Designing a minibinder against a YwqK family antitoxin

The target is a YwqK family antitoxin from a Crocinitomicaceae toxin-antitoxin system, possibly one domain of the protein. Its site is a long surface of strands and loops, where aromatic side chains lie among charged ones.

Target sequence: MIAQGDINKVDSQGRKQGEWKKKYDNVKVFKYTGQFKDDKPYGKFTYFRENGTCEAIIHFSNDGKLGRSKMFHTSGYLMARGKYINQKKDSIWLYFDDRGTISYQENWENGKQHGQTVYYYQPREGKLPVARYEYYNKGVLNGEFKEYHENMKLKIEGNYKDGNLHGMVKHYHPNGKLKKICRYKYAVKHGFWIFYNEDGKKVGDKLFWEGKYLKGEARKKKVAEMKAADAK

The binder has 76 residues and two helices joined by a loop.

Starting binder: MKTEREALDELEVKLFSILPELFREYQELKKKLLSMSFDDDNEGSRSNIRAQIKELDKESDKIVFMIFALLFTVSA

The two are predicted to dock like this:
Amino acid sequence: MIAQGDINKVDSQGRKQGEWKKKYDNVKVFKYTGQFKDDKPYGKFTYFRENGTCEAIIHFSNDGKLGRSKMFHTSGYLMARGKYINQKKDSIWLYFDDRGTISYQENWENGKQHGQTVYYYQPREGKLPVARYEYYNKGVLNGEFKEYHENMKLKIEGNYKDGNLHGMVKHYHPNGKLKKICRYKYAVKHGFWIFYNEDGKKVGDKLFWEGKYLKGEARKKKVAEMKAADAK
Amino acid sequence: MKTEREALDELEVKLFSILPELFREYQELKKKLLSMSFDDDNEGSRSNIRAQIKELDKESDKIVFMIFALLFTVSA
Repeated sequence: MIAQGDINKVDSQGRKQGEWKKKYDNVKVFKYTGQFKDDKPYGKFTYFRENGTCEAIIHFSNDGKLGRSKMFHTSGYLMARGKYINQKKDSIWLYFDDRGTISYQENWENGKQHGQTVYYYQPREGKLPVARYEYYNKGVLNGEFKEYHENMKLKIEGNYKDGNLHGMVKHYHPNGKLKKICRYKYAVKHGFWIFYNEDGKKVGDKLFWEGKYLKGEARKKKVAEMKAADAK
Repeated sequence: MKTEREALDELEVKLFSILPELFREYQELKKKLLSMSFDDDNEGSRSNIRAQIKELDKESDKIVFMIFALLFTVSA
């Protein structure tokens, strides 16, 4: 099979061709290896740390427009895996701790988070328990979210609207019973906040209006205004 | 002695050395965000961490864009 006499070639039209390898200045280790056809990367590119361990691998296809990437911890375990389309994160991205266990995953579209993001607890008994999920719309938190206790019971649920907490956010005790109900209007505390003990009994409430905690006469006045508005 | 092509290749390699560090920092902030209690006292702090993550996303996007741009650059 043909031995390539030259690496790092450029053809008569100035285009990168064939095998390319670059080294660090002060050590006998490649920084990267890969290959080109007509200036377009294709196939496997491997990037190295100065100590010779693999830092990243990118597989190029579709004339270099698609890059399937893996990045590695210094331990050698996978750190992250995902795809770039036209130089922007796209589709599912997986992230791993330094022992190779999945930590969280994201969905991307044209360089912006879009769709579900999921966070995980440590795996146990062949299961991968969800710690939290949330949704993005073109890079902005938007839609429902849920967070779970380590015992897999619901811990928190609510919604974001245009990056802000909006509407009701419910919290739950580890036993699964309601702990509190919070209300927000564009990230600002607004409306009744209701608190419960571990037996599921209401133990108090607070009224917030435009972020301000209303007590005494201010609360009485606002409650009366709210009742009058409802009767209309 | 250094041609435009050689200068661009050196920049590409330098940019690739930065990207994994940004990804490591990104993961640490995400881990911190997950470990924080979701309550009134932490909403501002959680929002600040999300802003830091978004800034890292912008930085990594710039690095990736430059790397890909360098890969597609045609030398005269």

All structures and binding changes here come from computation on predicted interfaces, not from measurement. Each variant is built from, and compared with, the best design so far, called the incumbent. Replacements are always in the binder.

Variant 1. F72H changes a residue late in helix 2 that rests against the target's Pro41, Asp63 and Gly64. Predicted binding is about the same, and the starting design remains the incumbent. Histidine still reaches Pro41 and Gly64, suggesting that a more polar ring can serve here.

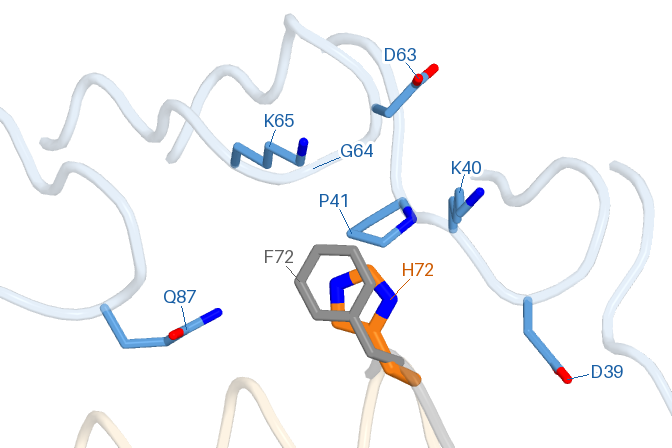
F72H near the target's Pro41, Asp63 and Gly64, with the old side chain gray, the new one orange and target residues blue. These views use one predicted model apiece and draw its polar contacts as dashes; the discussion ignores those that don't recur across predictions.

Variant 2. Q27N shortens a helix 1 residue that hydrogen-bonds to the backbone of the target's Met79 and touches Tyr95 and Tyr104. Predicted binding is stronger, making this the incumbent. Asparagine keeps both tyrosine contacts and hydrogen-bonds to Tyr104 instead, a partner that may better suit the shorter amide.

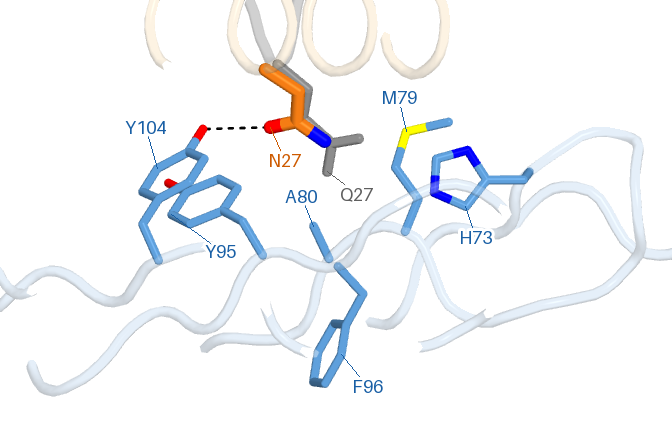
Q27N with the target's Met79, Tyr95 and Tyr104.

Variant 3. V13P, F68M and L71D come together. In helix 1, Val13 touches the target's Tyr24 and Lys31; in helix 2, Phe68 meets the target's Phe60 and Gln87, and Leu71 its Phe45 and Phe60. Predicted binding is far weaker, so the incumbent stays. The variant cannot be placed reliably on the target. Proline may disrupt the helix, and aspartate brings a charge to an aromatic patch, but neither effect is isolated.

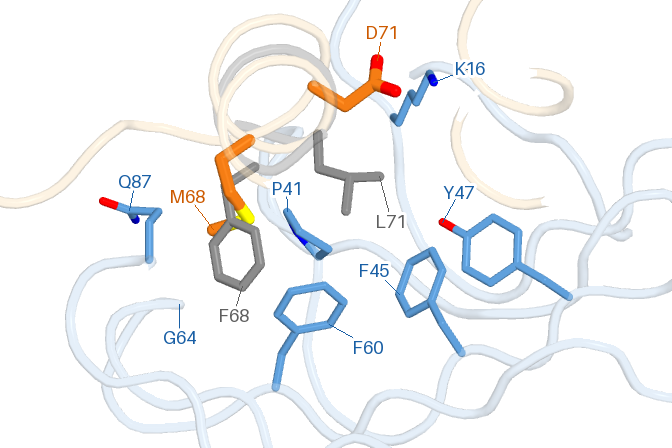
L71D and F68M, laid onto the earlier design's pose, near the target's Phe45, Phe60 and Gln87.

Variant 4. This combines L33T, E43R and R50N. Leu33 in helix 1 grazes the target's Tyr119. In helix 2, Glu43 touches the target's Leu165, while Arg50 lies against its Leu141 and hydrogen-bonds to its Tyr160, close to the like-charged Arg132. The set is dropped because predicted binding is weaker. Arg43 reaches the target's Tyr184 and Ala187 backbone, but Thr33 and Asn50 find no lasting partners. Losing the Arg50 contacts is a plausible cause, though the replacements cannot be separated.

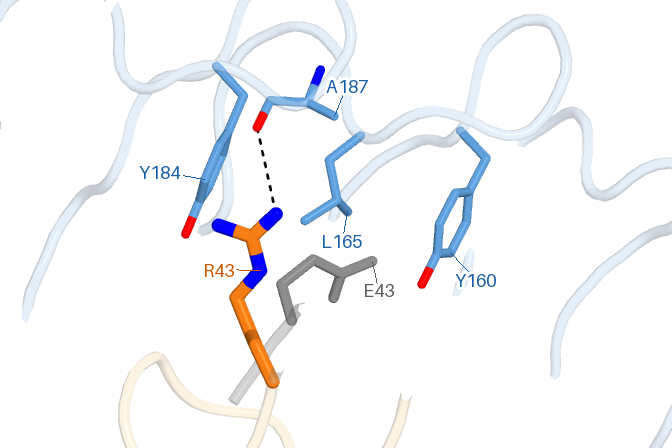
E43R near the target's Leu165, Tyr184 and Ala187.

Variant 5. F23N replaces a helix 1 ring nestled among the target's Met71, Ala80, Lys89, Trp93 and Tyr95. Predicted binding is far weaker, and the incumbent stands. No dependable bound arrangement emerges, probably because a small polar amide cannot fill this largely hydrophobic pocket.

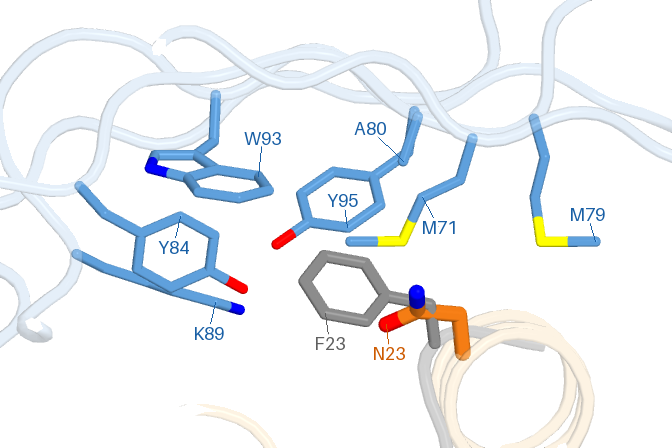
F23N among the target's Met71, Ala80, Lys89, Trp93 and Tyr95.

Variant 6. F16M alters a helix 1 residue lying against the target's Tyr47 and Ile58. This becomes the incumbent, with far stronger predicted binding. Methionine keeps the same partners. Elsewhere, the binder's Arg5 gains a hydrogen bond to the target's Gly14 backbone, Asp9 a salt bridge to its Lys16, and Glu12 a contact with its Tyr47. A flexible hydrophobic chain may let this end of the helix settle better than a rigid ring does.

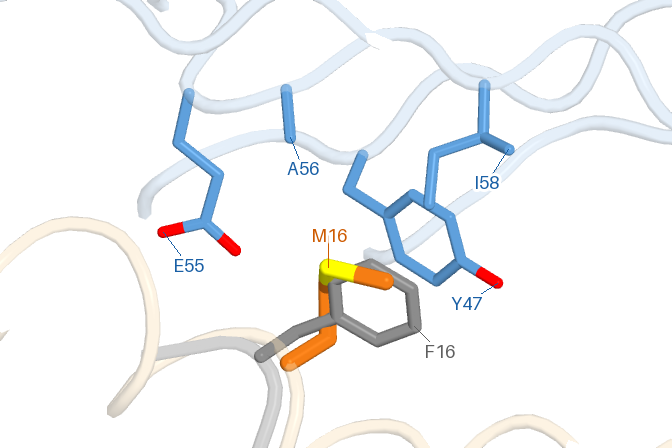
F16M beside the target's Tyr47 and Ile58.

Variant 7. L34F, S37V and F38S span the end of helix 1 and the loop. Leu34 touches the target's Tyr119 and Arg132, Ser37 has no regular partner, and Phe38 sits among the target's Phe145, Ile156, Leu165 and His171. Predicted binding hardly changes, so none is kept. Phe34 meets the target's Tyr119 and Ala131, Val37 remains free, and Ser38 hydrogen-bonds to the target's Arg132 and Glu147. These polar bonds may offset the lost ring contacts.

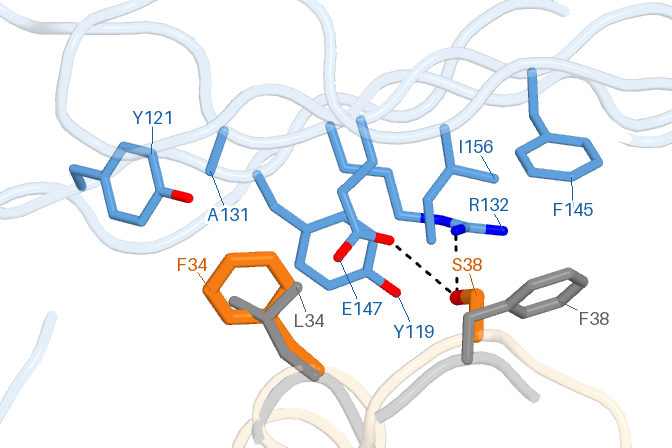
F38S and L34F near the target's Tyr119, Arg132, Phe145 and Glu147.

Variant 8. F23N is now made in the incumbent carrying Met16, where Phe23 touches the target's Met71, Met79, Ala80, Lys89, Trp93 and Tyr95. Weaker predicted binding leaves the incumbent in place. Asparagine reaches only the methionines, and the binder's Asn27 loses a hydrogen bond to the target's Phe96 backbone. Again the pocket appears underfilled.

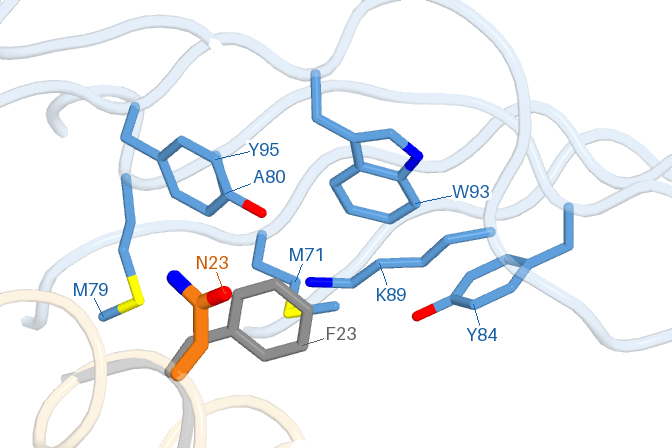
F23N with the target's Met71, Met79, Trp93 and Tyr95.

Variant 9. F65V shrinks a helix 2 residue that only brushes the target's Gln87. Predicted binding is essentially unchanged, and the incumbent stays. Valine makes the same glancing contact, so the ring probably adds little.

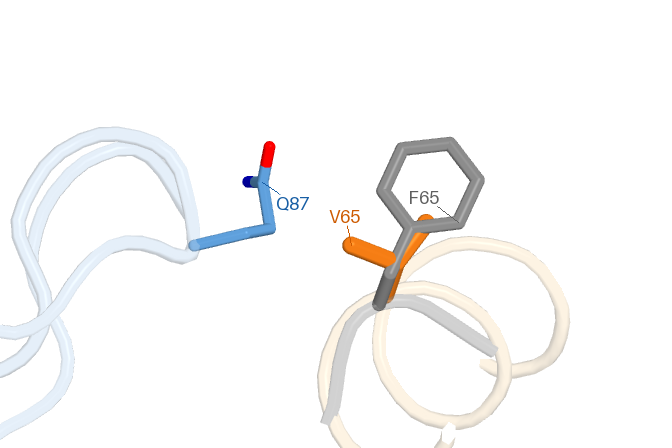
F65V near the target's Gln87.

Variant 10. P20V and Y26R in helix 1 accompany L71M in helix 2. Pro20 touches the target's Glu55; Tyr26 lies against its Tyr95, Tyr104 and Glu106, hydrogen-bonding to the last; Leu71 meets its Phe60. Predicted binding is stronger, and all three enter the incumbent. Val20 adds the target's Met71 and Met79. Arg26 forms a salt bridge with the target's Glu106 and a hydrogen bond to its Tyr104, despite the positive Lys89 nearby. The binder's Met71 extends to the target's Pro41 and Phe45. Charge pairing, wider hydrophobic contact and removal of a helix proline could each contribute.

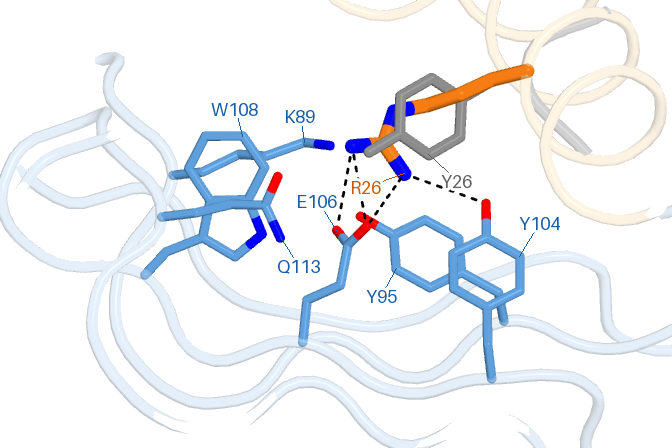
Y26R with the target's Lys89, Tyr104 and Glu106.

Variant 11. K2N replaces a lysine near the binder's N terminus that forms a salt bridge with the target's Asp25. The incumbent is retained, as predicted binding is similar. Asparagine has no lasting partner, suggesting that this peripheral bridge is worth little.

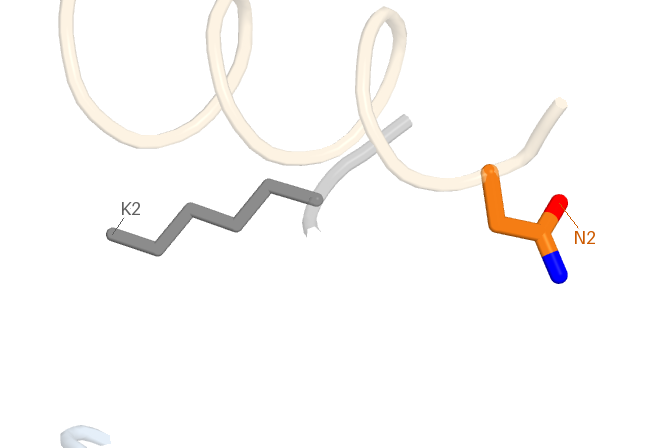
K2N, with the old binder laid onto the new pose and no target residue close enough to draw.

Variant 12. N48S changes a helix 2 residue with no consistent target contact. Predicted binding holds level, and the incumbent stays. Serine also makes none, which likely explains the indifference.

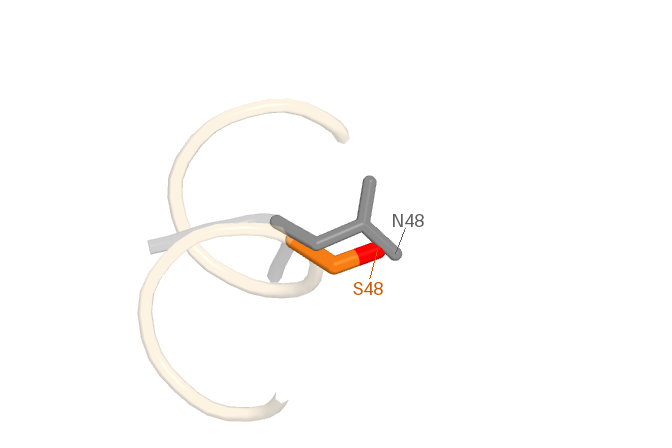
N48S, with no target residue close enough to draw.

Variant 13. S17T, F38S and E43M affect helix 1, the loop and helix 2, respectively. Ser17 hydrogen-bonds to the target's Glu55, Phe38 sits among its Phe145, Ile156, Leu165, Val169 and His171, and Glu43 touches its Leu165. With predicted binding about equal, none is carried forward. Thr17 preserves the hydrogen bond, Met43 adds the target's Tyr184, and Ser38 again bonds to the target's Arg132 and Glu147. Position 38 seems to allow either chemistry, although serine is never tested alone.

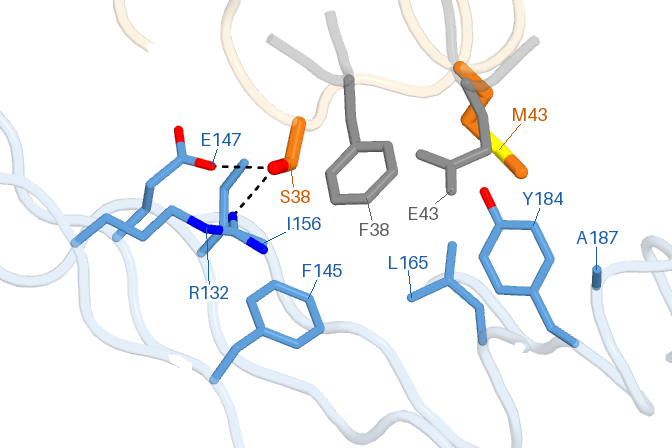
F38S and E43M near the target's Arg132, Glu147, Leu165 and Tyr184.

Variant 14. F68M, alone this time, replaces the helix 2 ring against the target's Phe60 and Gln87. Predicted binding is unchanged in effect, and Phe68 stays. Methionine keeps both contacts, which points toward V13P or L71D as the source of the loss in variant 3.

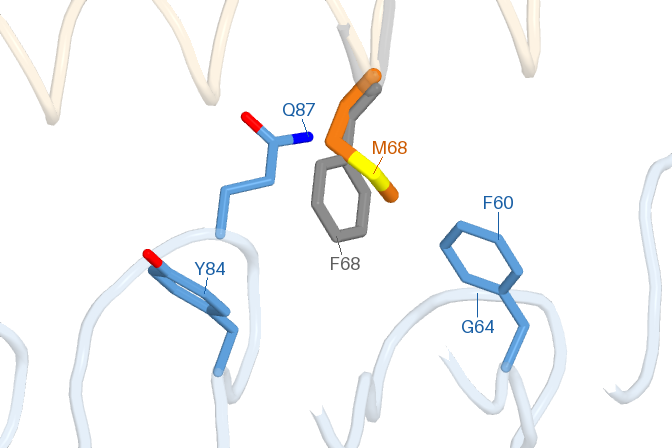
F68M beside the target's Phe60 and Gln87.

Variant 15. K2R keeps a positive charge where Lys2 pairs with the target's Asp25. Predicted binding is much the same, so the incumbent stands. Arginine only skims Asp25, and the binder's Arg5 loses its bond to the target's Gly14, apparently at little cost.

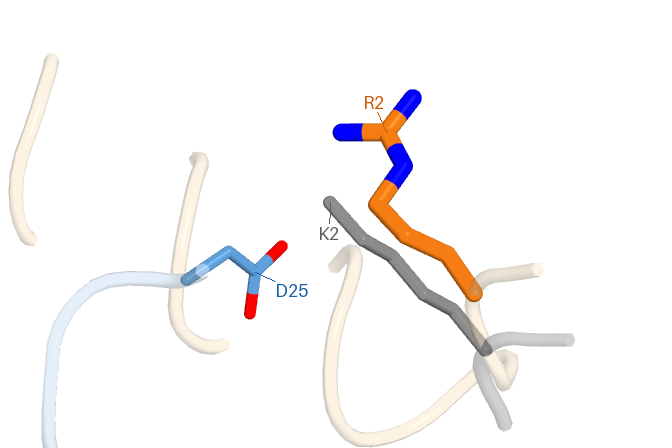
K2R near the target's Asp25.

The best design is variant 10, carrying F16M, P20V, Y26R, Q27N and L71M. Its interface is modelled with confidence, and its predicted binding is far stronger than the starting design's.

Final binder: MKTEREALDELEVKLMSILVELFRERNELKKKLLSMSFDDDNEGSRSNIRAQIKELDKESDKIVFMIFALMFTVSA

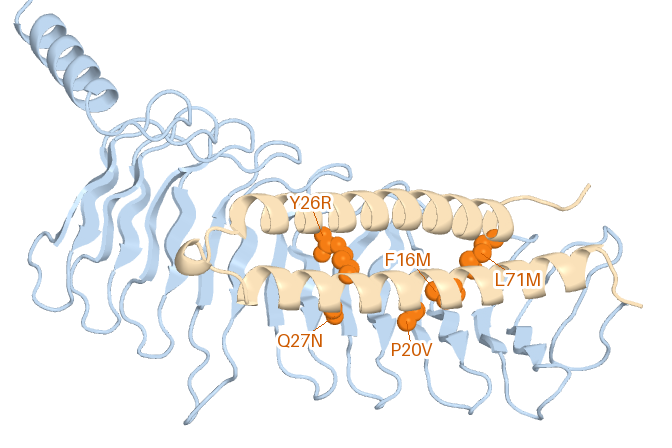
The final complex, with the target pale blue, the binder pale orange and side chains that differ from the start as orange spheres.

The predictions favor a binder whose interface rests chiefly on helix 1. They favor phenylalanine at position 23 in the target's Met71, Trp93 and Tyr95 pocket, methionine at 16 against its Tyr47 and Ile58, and a short amide at 27 beside its Tyr104. Valine at 20, arginine at 26 facing the target's Glu106, and methionine at 71 on its Phe45 and Phe60 patch are favored as a group. Positions 2, 48, 65, 68 and 72 tolerate the replacements tried, and 38 may too. The clearest thing to avoid is a small polar residue at 23. Proline at 13, aspartate at 71 and removal of Arg50 also merit caution, though each was tried only alongside other replacements.